# Tuning a helical minibinder against an EVE domain protein

The target was an EVE domain-containing protein from an Acidimicrobiales bacterium: MSDELTVEEYYARVLITATTGGFMSGWTLGTNYRQMGAGDEVFVHRHGGFGGIVAHGFAVCDPYPGDDDGIEVDEASNDSWWIQVAWSLCKPLEVRLRPEQLAEIAPVTFGAPIRASGHRVDAEEADALRHAFYD

The starting design was a 92-residue minibinder: MSEIKKERAKGLKEYLKKRGPLYEIWRKLLGALEEGKEKELKAIAKKLGKSKREGLEVMIEVFSEEELKKIIKIAKKLQEEDEKEIEELLKL

The site centred on the target helix running from V7 to T19, the T20–G22 loop after it and the strand residues F23 and M24. Patches around C61, P92–V95 and the C-terminal Y134 and D135 formed its edges. The binder covered this surface with helices 1, 3 and 4. All structures here, and every gain, loss or tie in binding, were computed rather than measured.

## Trial 1: I71Y+I72W

With I71Y+I72W, the binder was expected to bind less tightly than the starting design. In helix 4, I71 had rested against target E8, Y11 and A12, while I72 only grazed target L15. The variant could not be placed reliably on the target. Two large aromatic rings may have crowded the helix contact, but there was no trustworthy structure to confirm this.

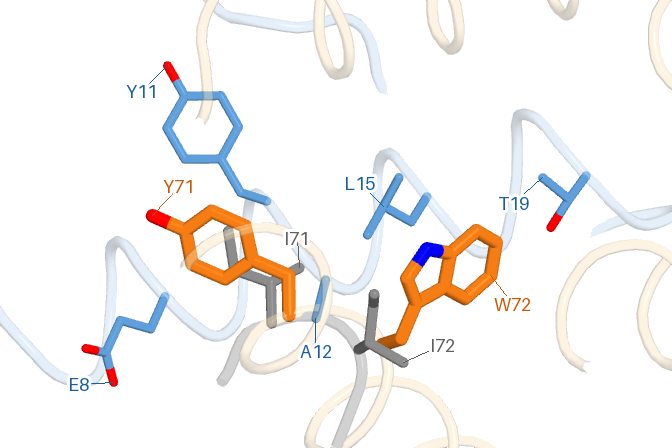
I71Y+I72W near target E8, Y11, A12 and L15, with old side chains gray, new ones orange and target residues blue. Only one of the repeated predictions is pictured each time, with dashes for its possible hydrogen bonds; the text goes by what most predictions agree on, which may be fewer bonds.

## Trial 2: L29V

Carrying L29V, the modelled complex appeared more stable, making this the best design so far. In helix 1, leucine had reached target L15 and T19, whereas valine met only T19. Losing a contact does not explain a gain, though the shorter side chain may have let its neighbours settle more comfortably.

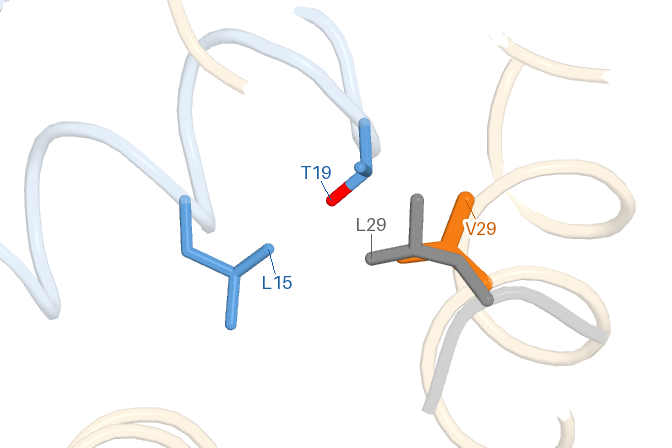
L29V beside target L15 and T19.

## Trial 3: L22M+E85N

Swapping in L22M+E85N gave a stronger predicted binder, and both were kept. The flexible methionine in helix 1 retained leucine's contacts with target T20 and G21 and added T19. In helix 4, E85 had only skimmed target M24 and Q84, but the neutral asparagine lay against M24 and hydrogen-bonded to its backbone. Either could have helped, even as the binder's N-terminus lost its hold on target Y64 and E72.

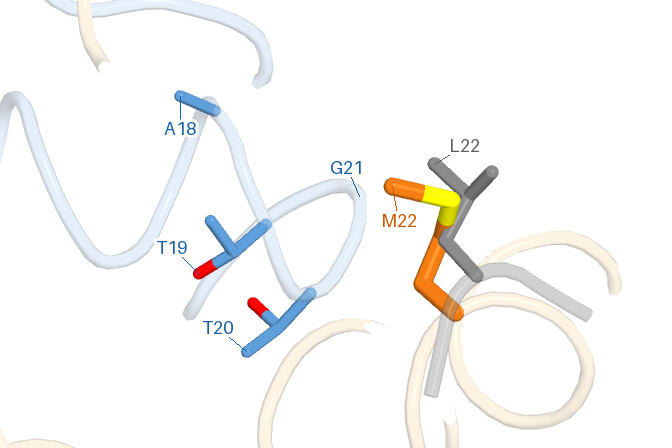
L22M beside target T19, T20 and G21.

## Trial 4: M22F+L48A+I74R

With M22F+L48A+I74R, predicted binding was much weaker, and the set was dropped. The rigid ring of F22 gave up target T19, and A48, in a binder loop, lost a marginal contact with target A18. R74 kept isoleucine's contacts with target E8, E9 and A12 and added a salt bridge to E9. However, its helix 4 neighbours I71 and L78 lost target E8 and R13, respectively, so the new charge pair may have come with poorer seating.

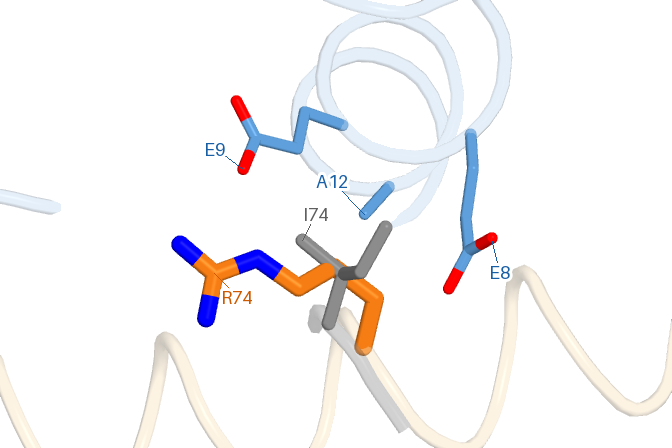
I74R beside target E8, E9 and A12.

## Trial 5: V29I+K52Y

Carrying V29I+K52Y, the complex was predicted to be far less stable than the best design so far. V29 had touched target T19, and K52 in helix 3 had lain against target A18 while hydrogen-bonding to the T17 backbone. No dependable binding arrangement emerged for the variant. Both substitutions added bulk near the end of the target helix, where room may be limited.

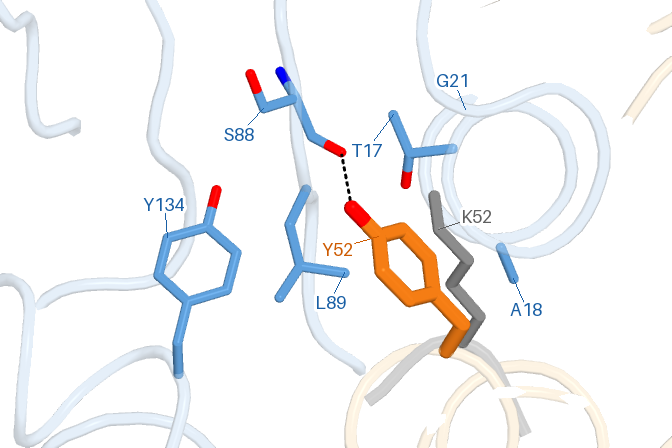
K52Y with target T17, A18 and nearby residues.

## Trial 6: G20D+Y23L+D82E

Swapping in G20D+Y23L+D82E strengthened predicted binding, and all were carried forward. In helix 1, position 20 made no lasting target contact before or after, and L23 just brushed target T20, which tyrosine had not. In helix 4, E82 preserved aspartate's contact with target F23 and hydrogen bond to the M24 backbone, and its extra methylene let it lie against M24 too. Binder Y15 also gained hydrogen bonds to the F23 and M24 backbone. A better fit along this strand is a plausible cause, though no substitution was tested alone.

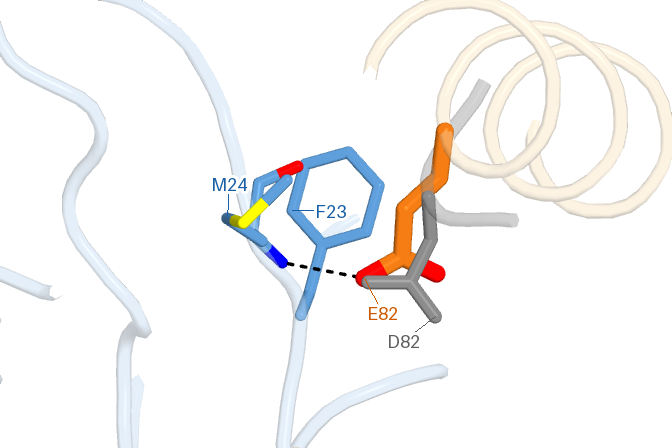
D82E beside target F23 and M24.

## Trial 7: Y15A+E54S

With Y15A+E54S, the binder was expected to hold less tightly, so neither was kept. Y15 in helix 1 had covered target G22, F23, M24 and A86 and hydrogen-bonded to the G22–M24 backbone; alanine reached only M24. In helix 3, serine lost the contact E54 had made with target V95. Removing the ring looked the larger sacrifice, although binder S51 and K52 also lost hydrogen bonds to the target backbone.

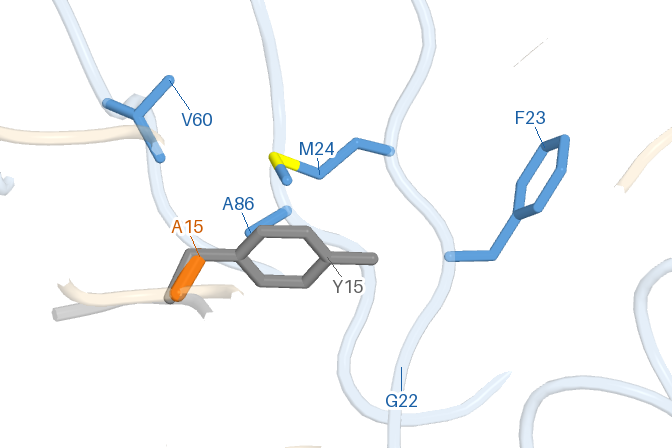
Y15A beside target G22, F23, M24 and A86.

## Trial 8: R8A+L78N

Carrying R8A+L78N, the modelled complex appeared much less stable, and the pair was discarded. A8 in helix 1 still touched target C61 but lacked arginine's salt bridge to target E72. In helix 4, L78 had spanned target R13, I16 and F23, whereas asparagine retained only F23. A polar amide probably suited this largely hydrophobic patch poorly, and both losses could have contributed.

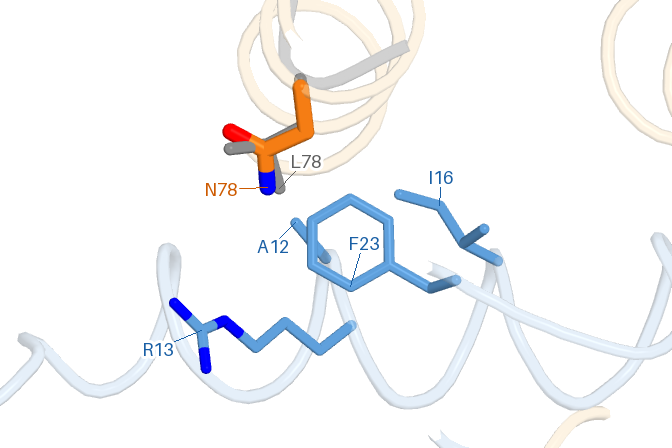
L78N beside target R13, I16 and F23.

## Trial 9: R19Q+G55A

Swapping in R19Q+G55A yielded a tighter predicted binder, which became the best design so far. R19 in helix 1 had only skirted the target's T20–G22 loop. Glutamine, whose amide can both donate and accept, hydrogen-bonded to T20 and to the backbone of G21 and G22. In helix 3, alanine's methyl group turned glycine's glancing contact with target P92 into a steady one, and may also have stabilised the helix. Binder V62 picked up target E94 as well.

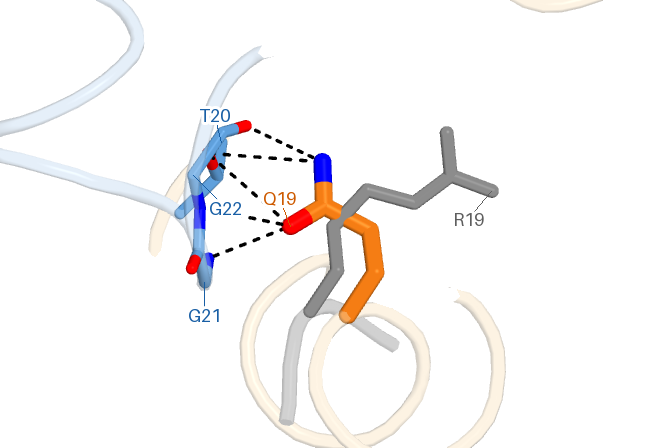
R19Q beside target T20, G21 and G22.

## Trial 10: Y15F+E82F

With Y15F+E82F, the binder was expected to bind far less tightly, and the pair was rejected. Both positions lost their hydrogen bonds to the target backbone, and the binder shifted. F15 moved to target F58, A86 and S88, while F82 took over the G22–M24 and A86 surface that Y15 had covered. Binder R8 left target C61 and Y64 for G39 and D40. The new ring at 82 may have competed for the site used by position 15.

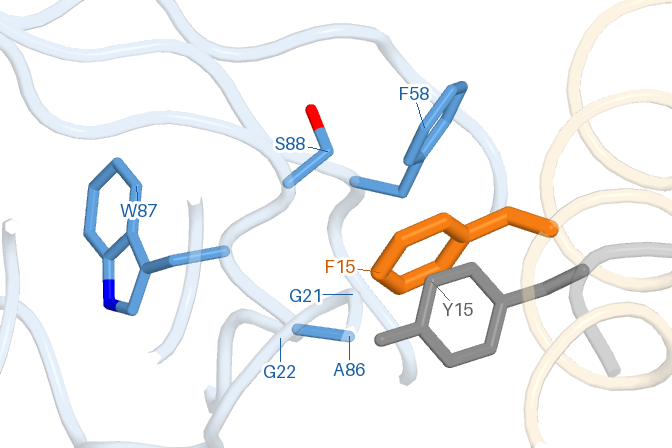
Y15F near target F58, A86 and S88, with the old binder superimposed on the new pose.

## Trial 11: I4R+Y15F+K70R

Carrying I4R+Y15F+K70R, the modelled complex appeared about as stable as the best design so far, which stayed unchanged. This time F15 remained on target G22–M24 and A86, without tyrosine's hydrogen bonds. R4 in helix 1 kept target Y64 and added a salt bridge to target E72, and R70 in helix 4 preserved lysine's bridge to target E8. Binder Q19 lost its hydrogen bonds to target T20 and G21. The tyrosine hydroxyl thus seemed dispensable here, although the arginines may have offset its loss.

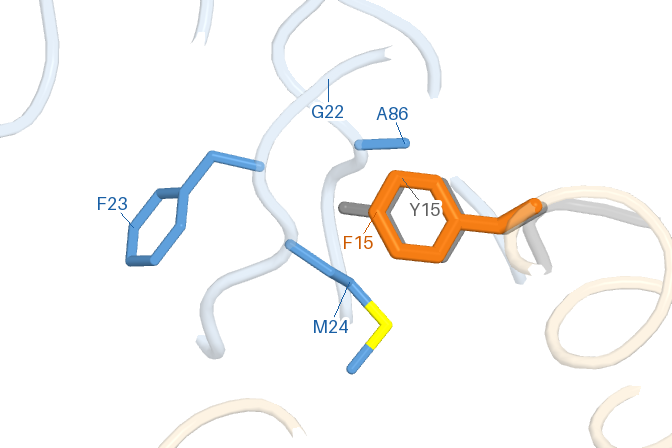
Y15F beside target G22, F23, M24 and A86.

## Trial 12: V58I+E82N

Swapping in V58I+E82N left a weaker predicted binder, so neither was retained. In helix 3, I58 stayed on target P92 but exchanged E94 for V95. The shorter N82 touched target F23 but lost M24 and its backbone hydrogen bond, and binder Y15 lost its bond to that backbone too. This suggested a looser grip on the strand, though I58 may have shared the cost.

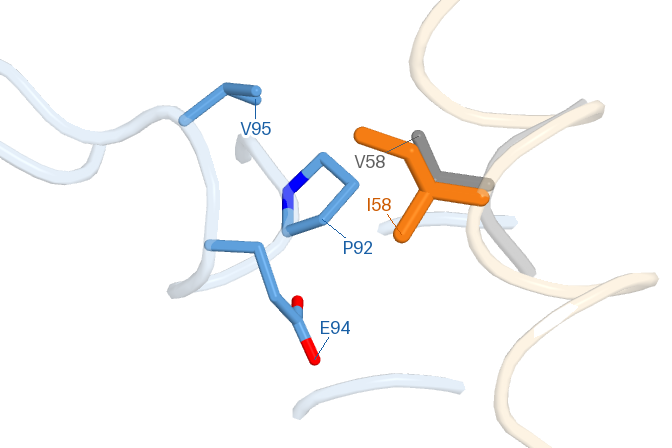
V58I beside target P92, E94 and V95.

## Trial 13: M59L+E82D

With M59L+E82D, predicted affinity fell, and the pair was set aside. L59 in helix 3 touched target Y11, V14 and L15, just as methionine had. D82 kept the hydrogen bond to the target M24 backbone but no longer nestled against that residue, and binder Y15 again lost its M24 bond. This reversed what had been seen in trial 6 and pointed to length at 82, without excluding a poorer fit for the branched leucine.

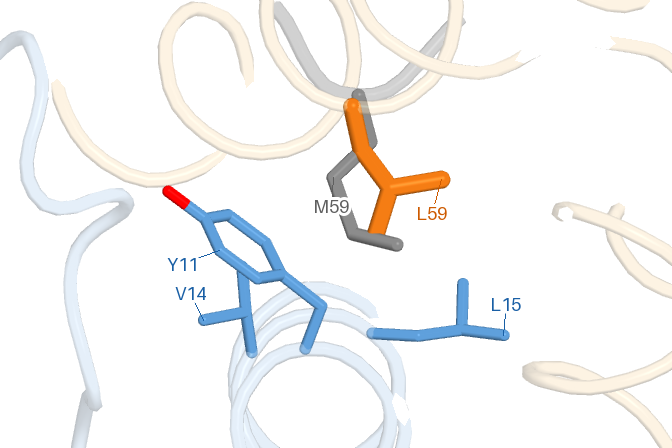
M59L beside target Y11, V14 and L15.

## Trial 14: V62I+I72E

Carrying V62I+I72E, the complex was computed to be less stable, and neither was adopted. Position 62 in helix 3 switched from target E94 to Y11. Binder E72 grazed target L15 as isoleucine had, but put a charge beside a hydrophobic residue. Farther away, binder Q19 lost its hydrogen bonds to the target G21 and G22 backbone, hinting at a small repositioning.

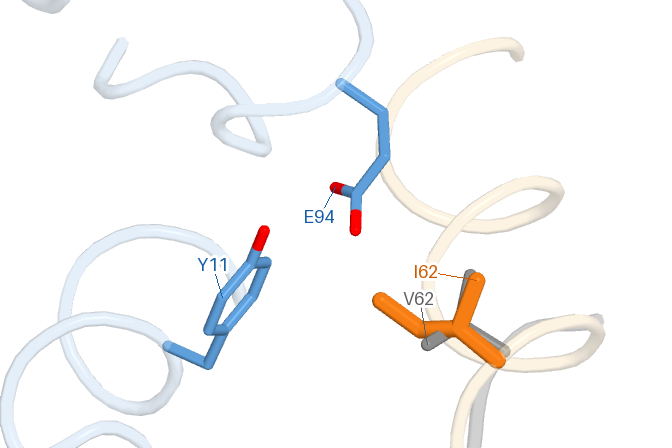
V62I beside target Y11 and E94.

## Trial 15: K50P+L78F+E82D

Swapping in K50P+L78F+E82D made the predicted binding much weaker, and the set was dropped. Proline in helix 3 removed the K50 salt bridge to target D135 and may have strained the backbone. F78 added target E9 and A12 to leucine's contacts, while D82 again lay less closely against target M24. Binder Y15 and Q19 lost hydrogen bonds to target F23 and T20, respectively. The ring's wider footprint did not rescue the combination.

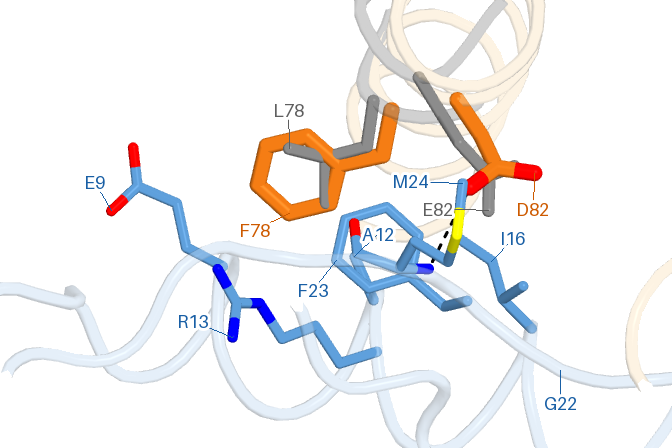
L78F+E82D near target A12, R13, I16, F23 and M24.

## Trial 16: S51R+F63Y

With S51R+F63Y, the binder was expected to bind more weakly, so neither was kept. R51 in helix 3 retained serine's hydrogen bond to the target Y134 backbone and added one to D135, but brought its positive charge close to target K91. In the loop after that helix, Y63 kept target Y11 but lost V7. Charge repulsion and a hydroxyl at a hydrophobic contact are both plausible costs.

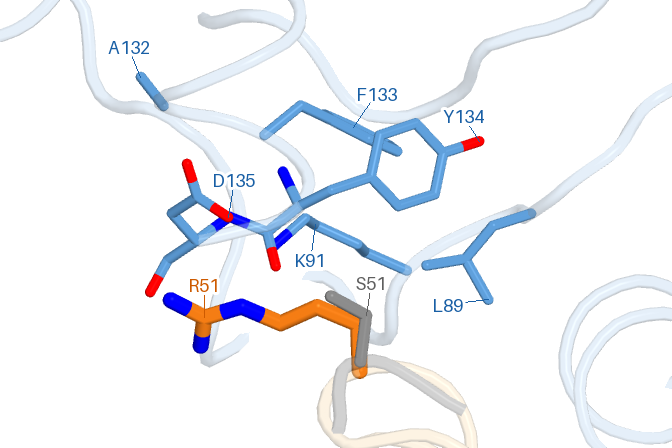
S51R near target K91, Y134 and D135.

## The final design

The best design overall came from trial 9 and carried R19Q+G20D+L22M+Y23L+L29V+G55A+D82E+E85N. It was predicted to bind far better than the start, with a confidently modelled interface.

Its sequence was: MSEIKKERAKGLKEYLKKQDPMLEIWRKVLGALEEGKEKELKAIAKKLGKSKREALEVMIEVFSEEELKKIIKIAKKLQEEEEKNIEELLKL

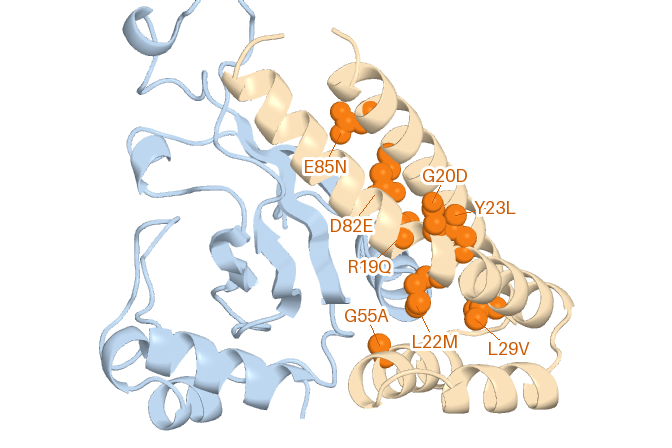
The final complex, with the target pale blue, the binder pale orange and side chains changed from the start as orange spheres.

## What this target wants

The predictions favored a mostly hydrophobic cover for the target helix, supplied by binder W26, M59, F63, I71, I74, A75 and L78. Valine was preferred to leucine at 29, the only substitution tested alone; the other preferences are inferred from combinations.

Along the target's T20–M24 loop and strand, they favored an aromatic ring at binder position 15, a flexible methionine at 22, and polar side chains able to reach exposed backbone, particularly glutamine at 19 and glutamate at 82. At the edges, the best model placed a small alanine at 55 against target P92 and paired binder K50 and K70 with target D135 and E8.

The predictions disfavored combinations that put large aromatics at binder positions 52, 71 or 72, shortened or aromatised 82, stripped the ring from 15, made 78 polar, or placed positive charge near target K91. An added salt bridge or broader contact was no guarantee of better predicted binding when established contacts were lost elsewhere.